Target, a glutaredoxin domain-containing protein from Actinomycetota: MAGEIVVYTRPGCPFCFMLRRGLRKRKIRFTEVNIWEDPAAAAAVRAVADGNETVPTVHVAGQWLVNPKAAKVAELAAA

Starting binder, a nanobody (VHH): EVQLVESGGGVVQPGGSLRLSCVASRIIFELELVAWYRQTPGNQRDWLATIISNGRTDYADSVKGRFTVSRDNAKNTVYLQMNSLRPEDTALYYCRDHIYDYWGQGTLVTVSS

Modelled complex:
């Protein structure tokens, strides 16, 4: 199988809501991880976002995207 | 099915060093995001360190400066170098692939005189 799509979020994140909605409209399956409840996930986000816990952050097709639009995630998922 | 296999655990004296390894059971499975955890009896698994495929790392404060996580992409292996070990580092050590949520079975580290 190609890699899973993982979306890193936190409670109360408006951009996370927008991204989630955009991905669902495109019928893209993904796993969501709450970084406030998963220290290893928070560390991964910090590692790709220059030390910040910037969400949403997405892993798709071996690539890390910080605060992407759903269209970009969809583009990489289709590749 | 993919399994992660930890190895390198054992018994060491305080101040000693060990290097743990974590390898995916299938050669073509690439480890994109691996974290190390440890667990003592009666407690939850504690996060220790994370490494992603680009080599970036982060550590829990409790092990920063003593533990180093690294990877060898050619061997599809992630390592945890543990230096200056203390009795409180005695635990069962696990690696976890955070993309697919796979866990290893654990490798035991005992630090005692």
């Amino acid at each position: 199988m190609a890699g899973e799509i993982v979306v890193y979020t936190r409670p109360g994140c408006p951009f996370c809501f927008m991204l989630r909605r955009g991905l669902r409209k495109r019928k893209i399956r993904f796993t969501e991880v709450n970084i406030w409840e998963d220290p290893a996930a928070a560390a991964a986000v910090r590692a790709v976002a220059d030390g910040n816990e910037t969400v949403p952050t997405v892993h798709v097709a071996g690539q890390w995207l910080v605060n992407p639009k759903a269209a970009k995630v969809a583009e990489l998922a289709a590749a | 099915e993919v399994q992660l296999v930890e190895s390198g655990g054992g018994v060491v004296q305080p101040g000693g060093s060990l290097r743990l390894s974590c390898v995916a059971s299938r050669i073509i499975f690439e480890l994109e995001l691996v974290a190390w955890y440890r667990q003592t009896p009666g407690n939850q698994r504690d996060w220790l360190a994370t490494i992603i495929s680009n080599g970036r790392t982060d550590y829990a404060d409790s092990v920063k400066g003593r533990f180093t996580v690294s990877r060898d992409n050619a061997k599809n292996t992630v390592y945890l170098q543990m230096n200056s070990l203390r009795p409180e580092d005695t635990a069962l050590y696990y690696c976890r692939d955070h993309i697919y949520d796979y866990w290893g079975q654990g490798t035991l580290v005992t630090v005692s005189s």

The site spanned the target's alanine-rich helix from Pro39 to Ala47, Asp38 just before it, and a neighbouring patch around Glu4, Val6, His59 and Trp64. The nanobody met it with all three CDR loops and framework Trp47. Residues are numbered sequentially along each chain, not by an antibody scheme. All structures and binding effects here were computed, not measured. Each mutant was compared with the parent, the best binder up to that point.

The first mutant changed glutamate 32 to histidine in CDR1 and aspartate 58 to glutamine in CDR2. Glu32 had rested on target His59, while Asp58 had touched Ala43 and formed a salt bridge with Arg46. Predicted affinity increased, and this became the parent. His32 stayed against His59. Gln58 hydrogen-bonded to Arg46 and lay along Ala43, Arg46 and Ala47, and binder Ser53 gained a hydrogen bond to Trp64. A longer, neutral side chain may suit the helix, though either mutation could have been responsible.

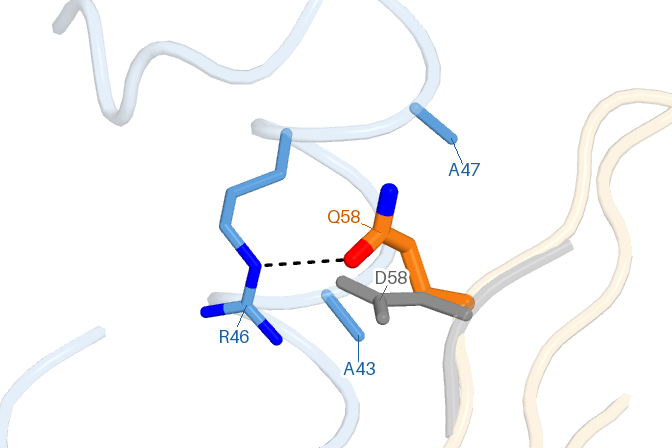
Aspartate 58 to glutamine beside target Ala43, Arg46 and Ala47, with the old side chain gray, the new one orange and target residues blue. Dashes in these pictures mark polar contacts in a single prediction; some don't hold up in repeat predictions, and the text doesn't count them.

In CDR3, isoleucine 99 to alanine shortened a side chain that touched target Glu4, Val6, His59 and Trp64. The modelled interaction was preserved, and the parent stayed. Ala99 only grazed Glu4, while binder His32 picked up Trp64. The isoleucine's packing was apparently dispensable or compensated.

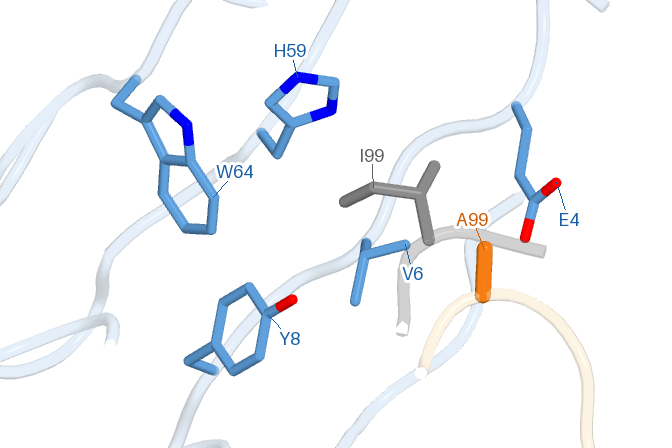
Isoleucine 99 to alanine near target Glu4, Val6, His59 and Trp64.

Phenylalanine 29 to isoleucine altered a CDR1 residue lying against target Met1. It yielded a looser predicted binder. Ile29 found no stable partner, and despite new hydrogen bonds elsewhere, binder His32, Thr50 and Gln58 each lost some packing. The cost may have come from a resettling of the interface.

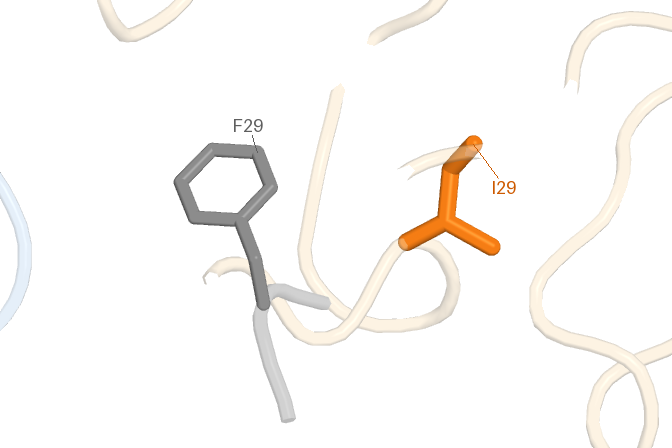
Phenylalanine 29 to isoleucine, with the old binder laid onto the new pose and no target residue close enough to draw.

Serine 53 to proline was paired with arginine 56 to histidine, both in CDR2. Ser53 had hydrogen-bonded to target Trp64. Arg56 had lain on Ala47, bonded to its backbone and formed a salt bridge with target Asp50. Following these mutations, the binder was predicted to bind far more weakly, and it could not be placed reliably. Proline lacks serine's hydroxyl and histidine lacks arginine's reach, so either might have been at fault.

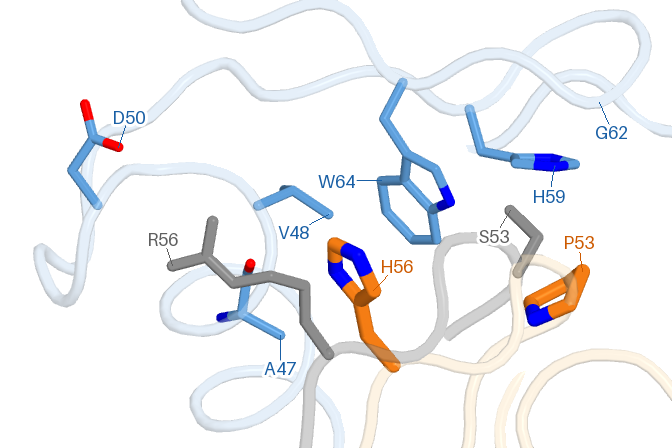
Arginine 56 to histidine and serine 53 to proline near target Ala47, Asp50 and Trp64.

The next mutant combined glutamine 58 to glutamate, at the contact with target Arg46, and arginine 96 to leucine, at CDR3's salt bridge with Asp38. Computed affinity decreased sharply, and no dependable complex emerged. Losing the partner for Asp38 was a plausible cause, but the added charge at 58 could also have contributed.

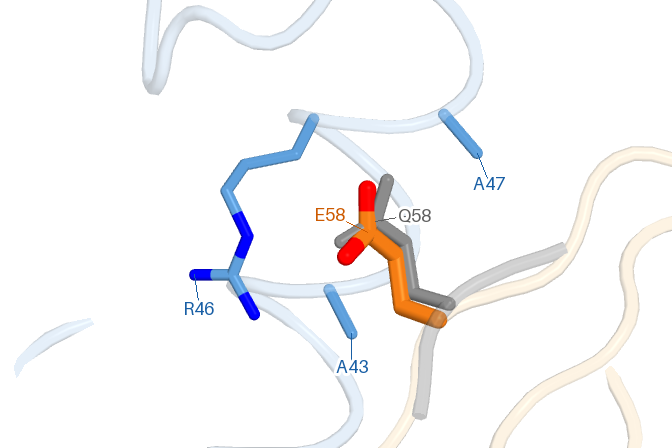
Glutamine 58 to glutamate beside target Ala43, Arg46 and Ala47.

Alanine 35 to leucine and tyrosine 100 to tryptophan enlarged two residues. Ala35 had just brushed target Ala40, and Tyr100 had rested on Glu4 and hydrogen-bonded to the backbone of Ala2 and Glu4. The predicted interaction was greatly weakened, leaving the binding mode uncertain. Leucine may have crowded the helix, or tryptophan may have failed to replace the tyrosine's bonds.

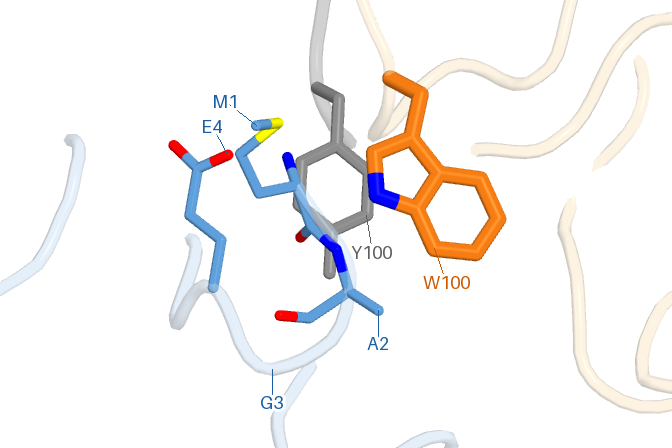
Tyrosine 100 to tryptophan near target Met1, Ala2, Gly3 and Glu4.

Arginine 56 to histidine was then combined with glutamine 58 to arginine, changing two residues that flanked target Ala47. The pair yielded a much looser binder in the model, with no settled placement. Arg58 would bring a positive charge close to target Arg46, and His56 was again a suspect.

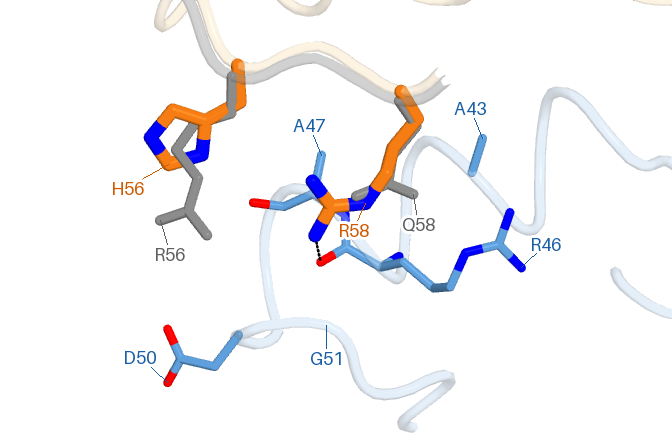
Glutamine 58 to arginine and arginine 56 to histidine near target Arg46, Ala47 and Asp50.

Glutamine 58 to asparagine kept the amide that bonded to target Arg46 but removed one methylene. With this mutation alone, the binder was expected to bind more weakly, and its position was uncertain. Length seemed to matter, perhaps to reach Arg46 while covering Ala43 and Ala47.

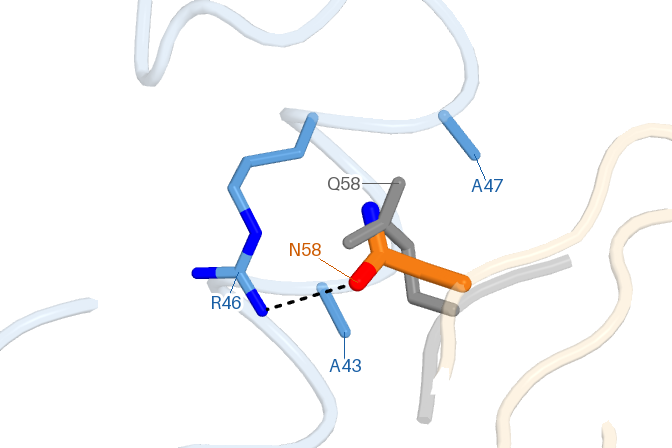
Glutamine 58 to asparagine beside target Ala43, Arg46 and Ala47.

Isoleucine 52 to tyrosine changed a CDR2 residue nestled among target Ala44, Ala47, Val48 and Trp64. Predicted affinity fell steeply, and the model offered no reliable arrangement. This nonpolar hollow probably had too little room for a large ring with a polar tip.

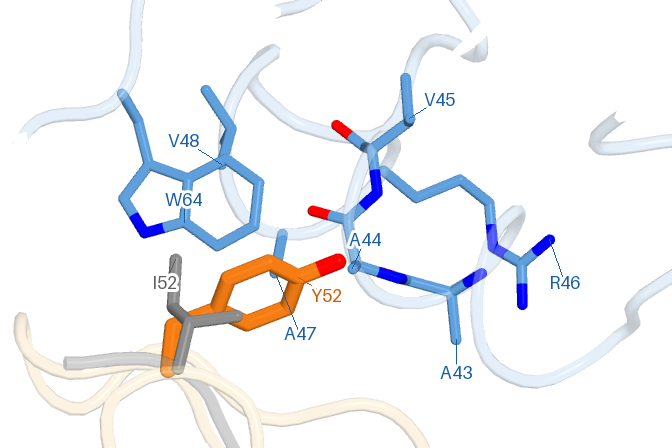
Isoleucine 52 to tyrosine, laid onto the parent's pose, among target Ala44, Ala47, Val48 and Trp64.

One mutant carried leucine 33 to aspartate, serine 53 to alanine, isoleucine 99 to aspartate and tyrosine 100 to lysine. Leu33 had touched target Ala44 and Trp64, Ser53 had bonded to Trp64, Ile99 had covered the patch around Val6, and Tyr100 had held Ala2 and Glu4. The computed interaction was severely weakened, without a trustworthy structure. Carboxylates on nonpolar surface were a likely burden, though no single mutation could be blamed.

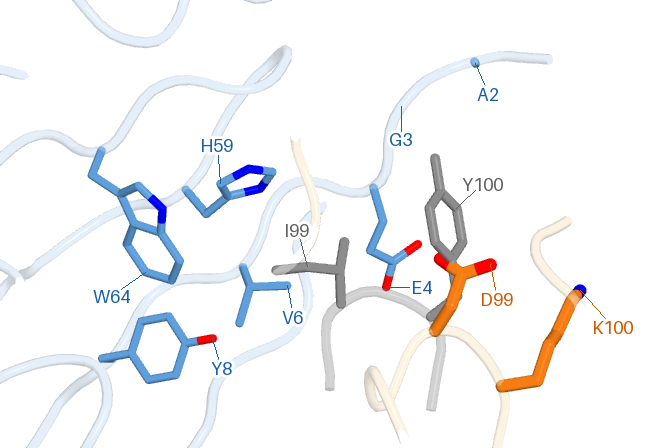
Isoleucine 99 to aspartate and tyrosine 100 to lysine, laid onto the parent's pose, near target Ala2, Glu4 and Val6.

Arginine 56 to tryptophan replaced the side chain that spanned target Ala47 and Asp50. It yielded a far looser predicted binder that could not be positioned with confidence. A bulky, rigid ring probably fitted poorly at this end of the helix, and the arginine's polar contacts would also be lost.

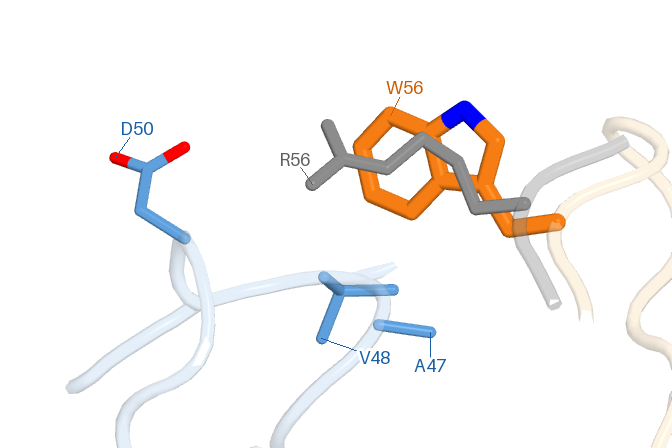
Arginine 56 to tryptophan near target Ala47, Val48 and Asp50.

Arginine 56 to lysine, at that same spot, came with isoleucine 99 to tyrosine over target Glu4, Val6, His59 and Trp64. The binder was then predicted to bind about as strongly as before, and the parent was retained. Lys56 kept only the packing on Ala47, while Tyr99 touched Val6 and hydrogen-bonded to Glu4. Unless the effects cancelled, the salt bridge with Asp50 was not essential.

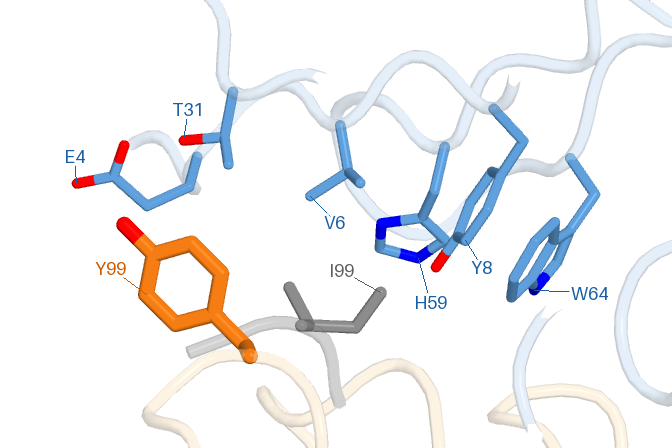
Isoleucine 99 to tyrosine near target Glu4, Val6, His59 and Trp64.

Isoleucine 52 to asparagine put a small amide into the hollow lined by target Ala44, Ala47, Val48 and Trp64. Modelled affinity decreased greatly, and no clear binding mode remained. Together with the tyrosine result, this suggested a need for a medium-sized, nonpolar side chain.

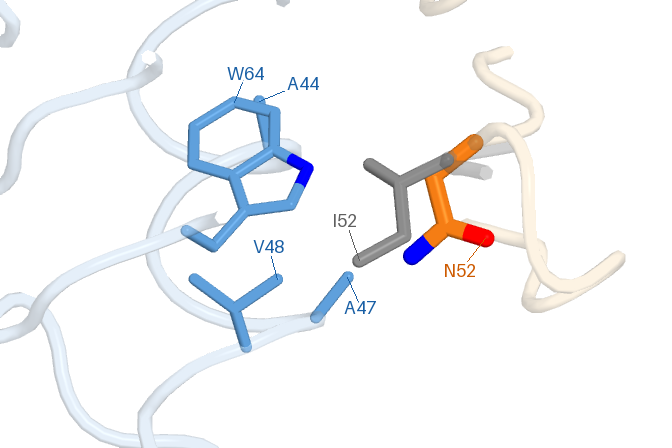
Isoleucine 52 to asparagine among target Ala44, Ala47, Val48 and Trp64.

Arginine 56 to lysine and isoleucine 99 to tyrosine were tried again, joined by glutamine 58 to aspartate and histidine 98 to leucine. Gln58 had bonded to target Arg46, and His98 had leaned on Asp38. The predicted interaction was weakened, with an uncertain structure. Since the first two mutations had been tolerated together, suspicion fell on the shorter residue at 58 or the leucine beside an acid.

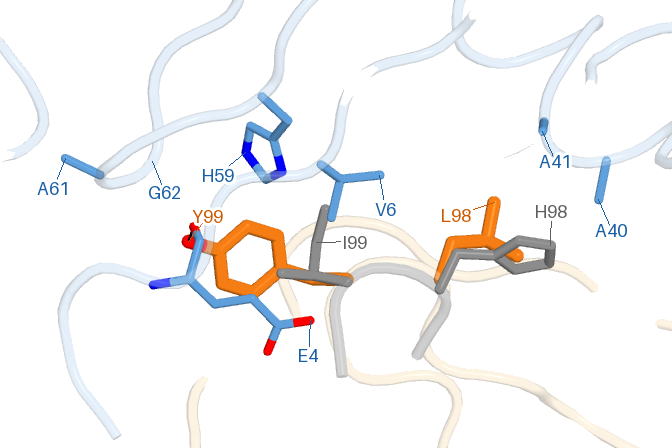
Isoleucine 99 to tyrosine and histidine 98 to leucine near target Glu4, Val6, Ala41 and His59.

Another mutant combined phenylalanine 29 to serine, leucine 31 to asparagine, histidine 32 to serine and arginine 56 to leucine. Phe29 had touched target Met1, Leu31 had no lasting partner, His32 had rested on His59, and Arg56 had held Ala47 and Asp50. The set yielded a much tighter predicted binder, which became the parent.

The nanobody shifted on the target. Ser32 hydrogen-bonded to Tyr8 and tucked against His59 and Trp64, Leu56 lay on Ala47, Asn31 skimmed His59, and Ser29 made no regular contact. Binder Leu33 left Ala44 and Trp64 for Ala40, which binder Tyr37 and Thr50 also engaged. A smaller, more polar CDR1 may have allowed a better fit, but the mutations' separate shares were unknown.

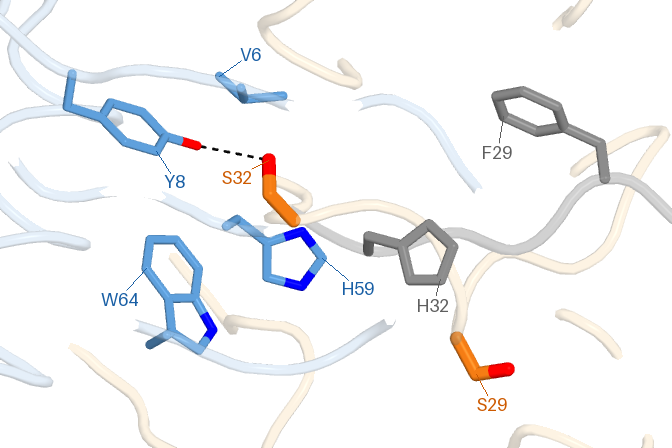
Histidine 32 to serine and phenylalanine 29 to serine, with the old binder laid onto the new pose, near target Tyr8, His59 and Trp64.

Tyrosine 100 to lysine changed a residue that, in the shifted complex, had no consistent target contact. Following this mutation, the binder was predicted to bind far more strongly, and it became the parent. Lys100 formed a salt bridge with target Glu37, and binder Leu33 gained packing on Tyr8, Ala41 and Ala44. A positive charge probably suited this acidic loop. The same lysine had appeared in an earlier, much weaker-ranked mutant, but with other mutations and before the shift.

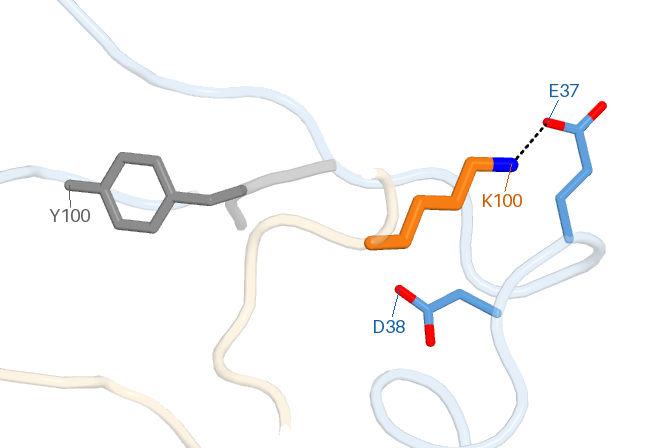
Tyrosine 100 to lysine, with the old binder laid onto the new pose, near target Glu37 and Asp38.

Serine 32 to valine was paired with glutamine 58 to phenylalanine. Ser32 had bonded to target Tyr8 beside His59 and Trp64, and Gln58 now lay on Ala43 and Ala47. Computed affinity dropped sharply, and the complex was poorly defined. Valine cannot make serine's side-chain hydrogen bond, and phenylalanine may have been too bulky for the helix face.

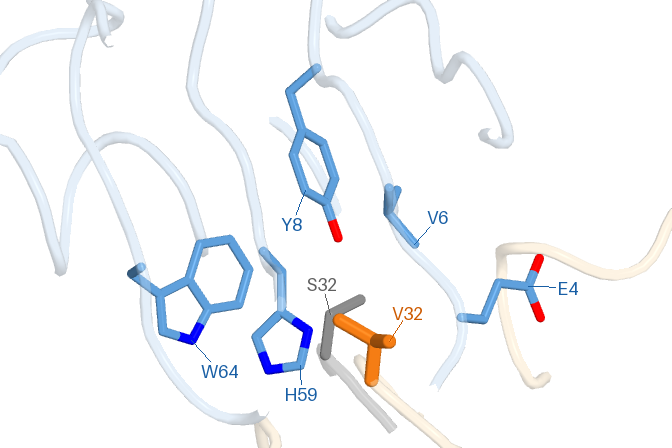
Serine 32 to valine near target Tyr8, His59 and Trp64.

Serine 32 to glutamate restored the starting residue beside target Tyr8, His59 and Trp64. The modelled interaction was greatly weakened. Glu32 kept all those partners, so its own contacts did not explain the loss. Binder Leu33, however, lost Tyr8 and Ala41, and Ser53 lost its packing on His59, while His98 gained contacts. The larger, charged side chain may have displaced its neighbours.

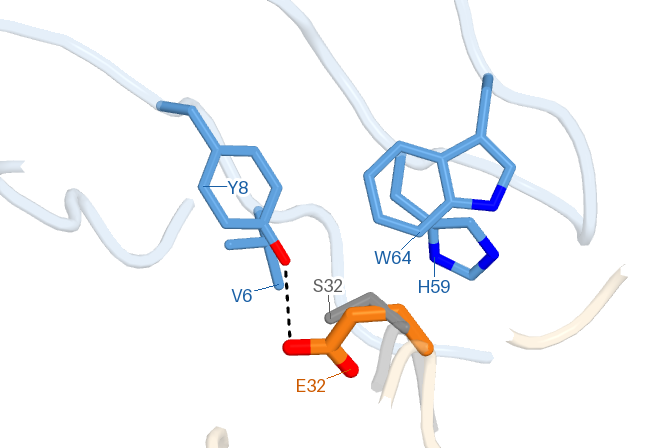
Serine 32 to glutamate near target Val6, Tyr8, His59 and Trp64.

Asparagine 31 to glutamate, serine 32 to aspartate, asparagine 54 to serine and leucine 56 to phenylalanine were made together. Asn31 had grazed target His59, Ser32 had bonded to Tyr8, Asn54 had brushed Val48 and Trp64, and Leu56 had covered Ala47. They yielded a far looser predicted binder with no dependable placement. An acid at 32 and a ring at 56 both echoed earlier losses, though neither was isolated here.

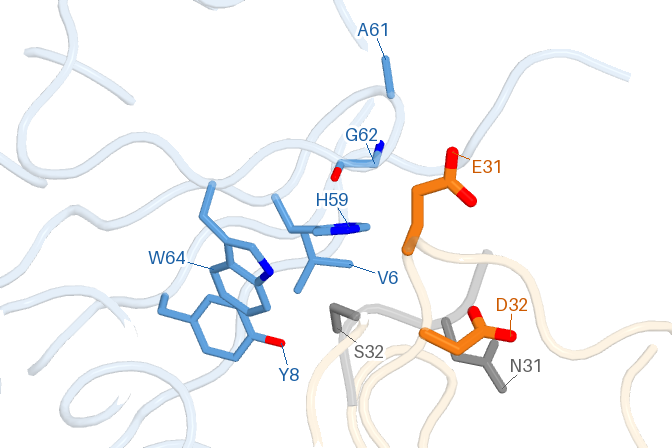
Serine 32 to aspartate and asparagine 31 to glutamate, laid onto the parent's pose, near target Tyr8, His59 and Trp64.

The best design was the parent produced by tyrosine 100 to lysine. It differed from the start at Ser29, Asn31, Ser32, Leu56, Gln58 and Lys100, and was predicted to bind far better, with a confidently modelled interface.

Its sequence: EVQLVESGGGVVQPGGSLRLSCVASRIISENSLVAWYRQTPGNQRDWLATIISNGLTQYADSVKGRFTVSRDNAKNTVYLQMNSLRPEDTALYYCRDHIKDYWGQGTLVTVSS

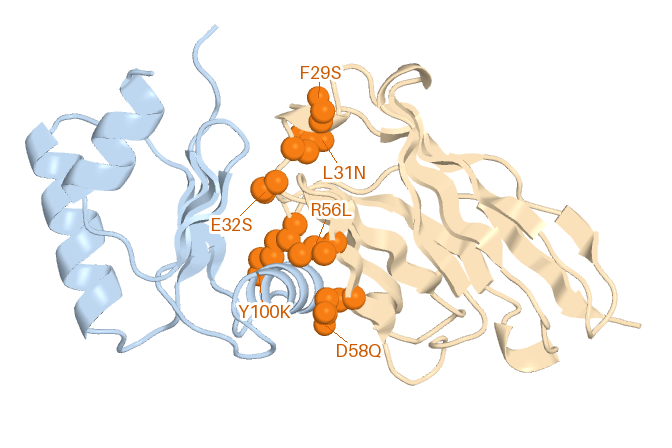
The final complex, with the target pale blue, the binder pale orange and side chains that differ from the start as orange spheres.

Overall, the predictions favored close nonpolar packing on the target's alanine-rich helix, supplied by binder Leu33, Ile52 and Leu56 with Tyr37, Trp47 and Thr50 alongside. Position 52 preferred isoleucine to larger or polar replacements, and glutamine fared best at 58. Near target Tyr8, His59 and Trp64, small hydroxyl side chains at binder 32 and 53 provided hydrogen bonds. Positive charges faced the target's acids: Lys100 paired with Glu37, Arg96 with Asp38 and Arg26 with Glu4, which His98 also bonded. Of these, only the lysine was tested alone. Position 99 was tolerant before the shift. The predictions argued against rings at 52 and 56, a shortened side chain at 58, and an acid at 32.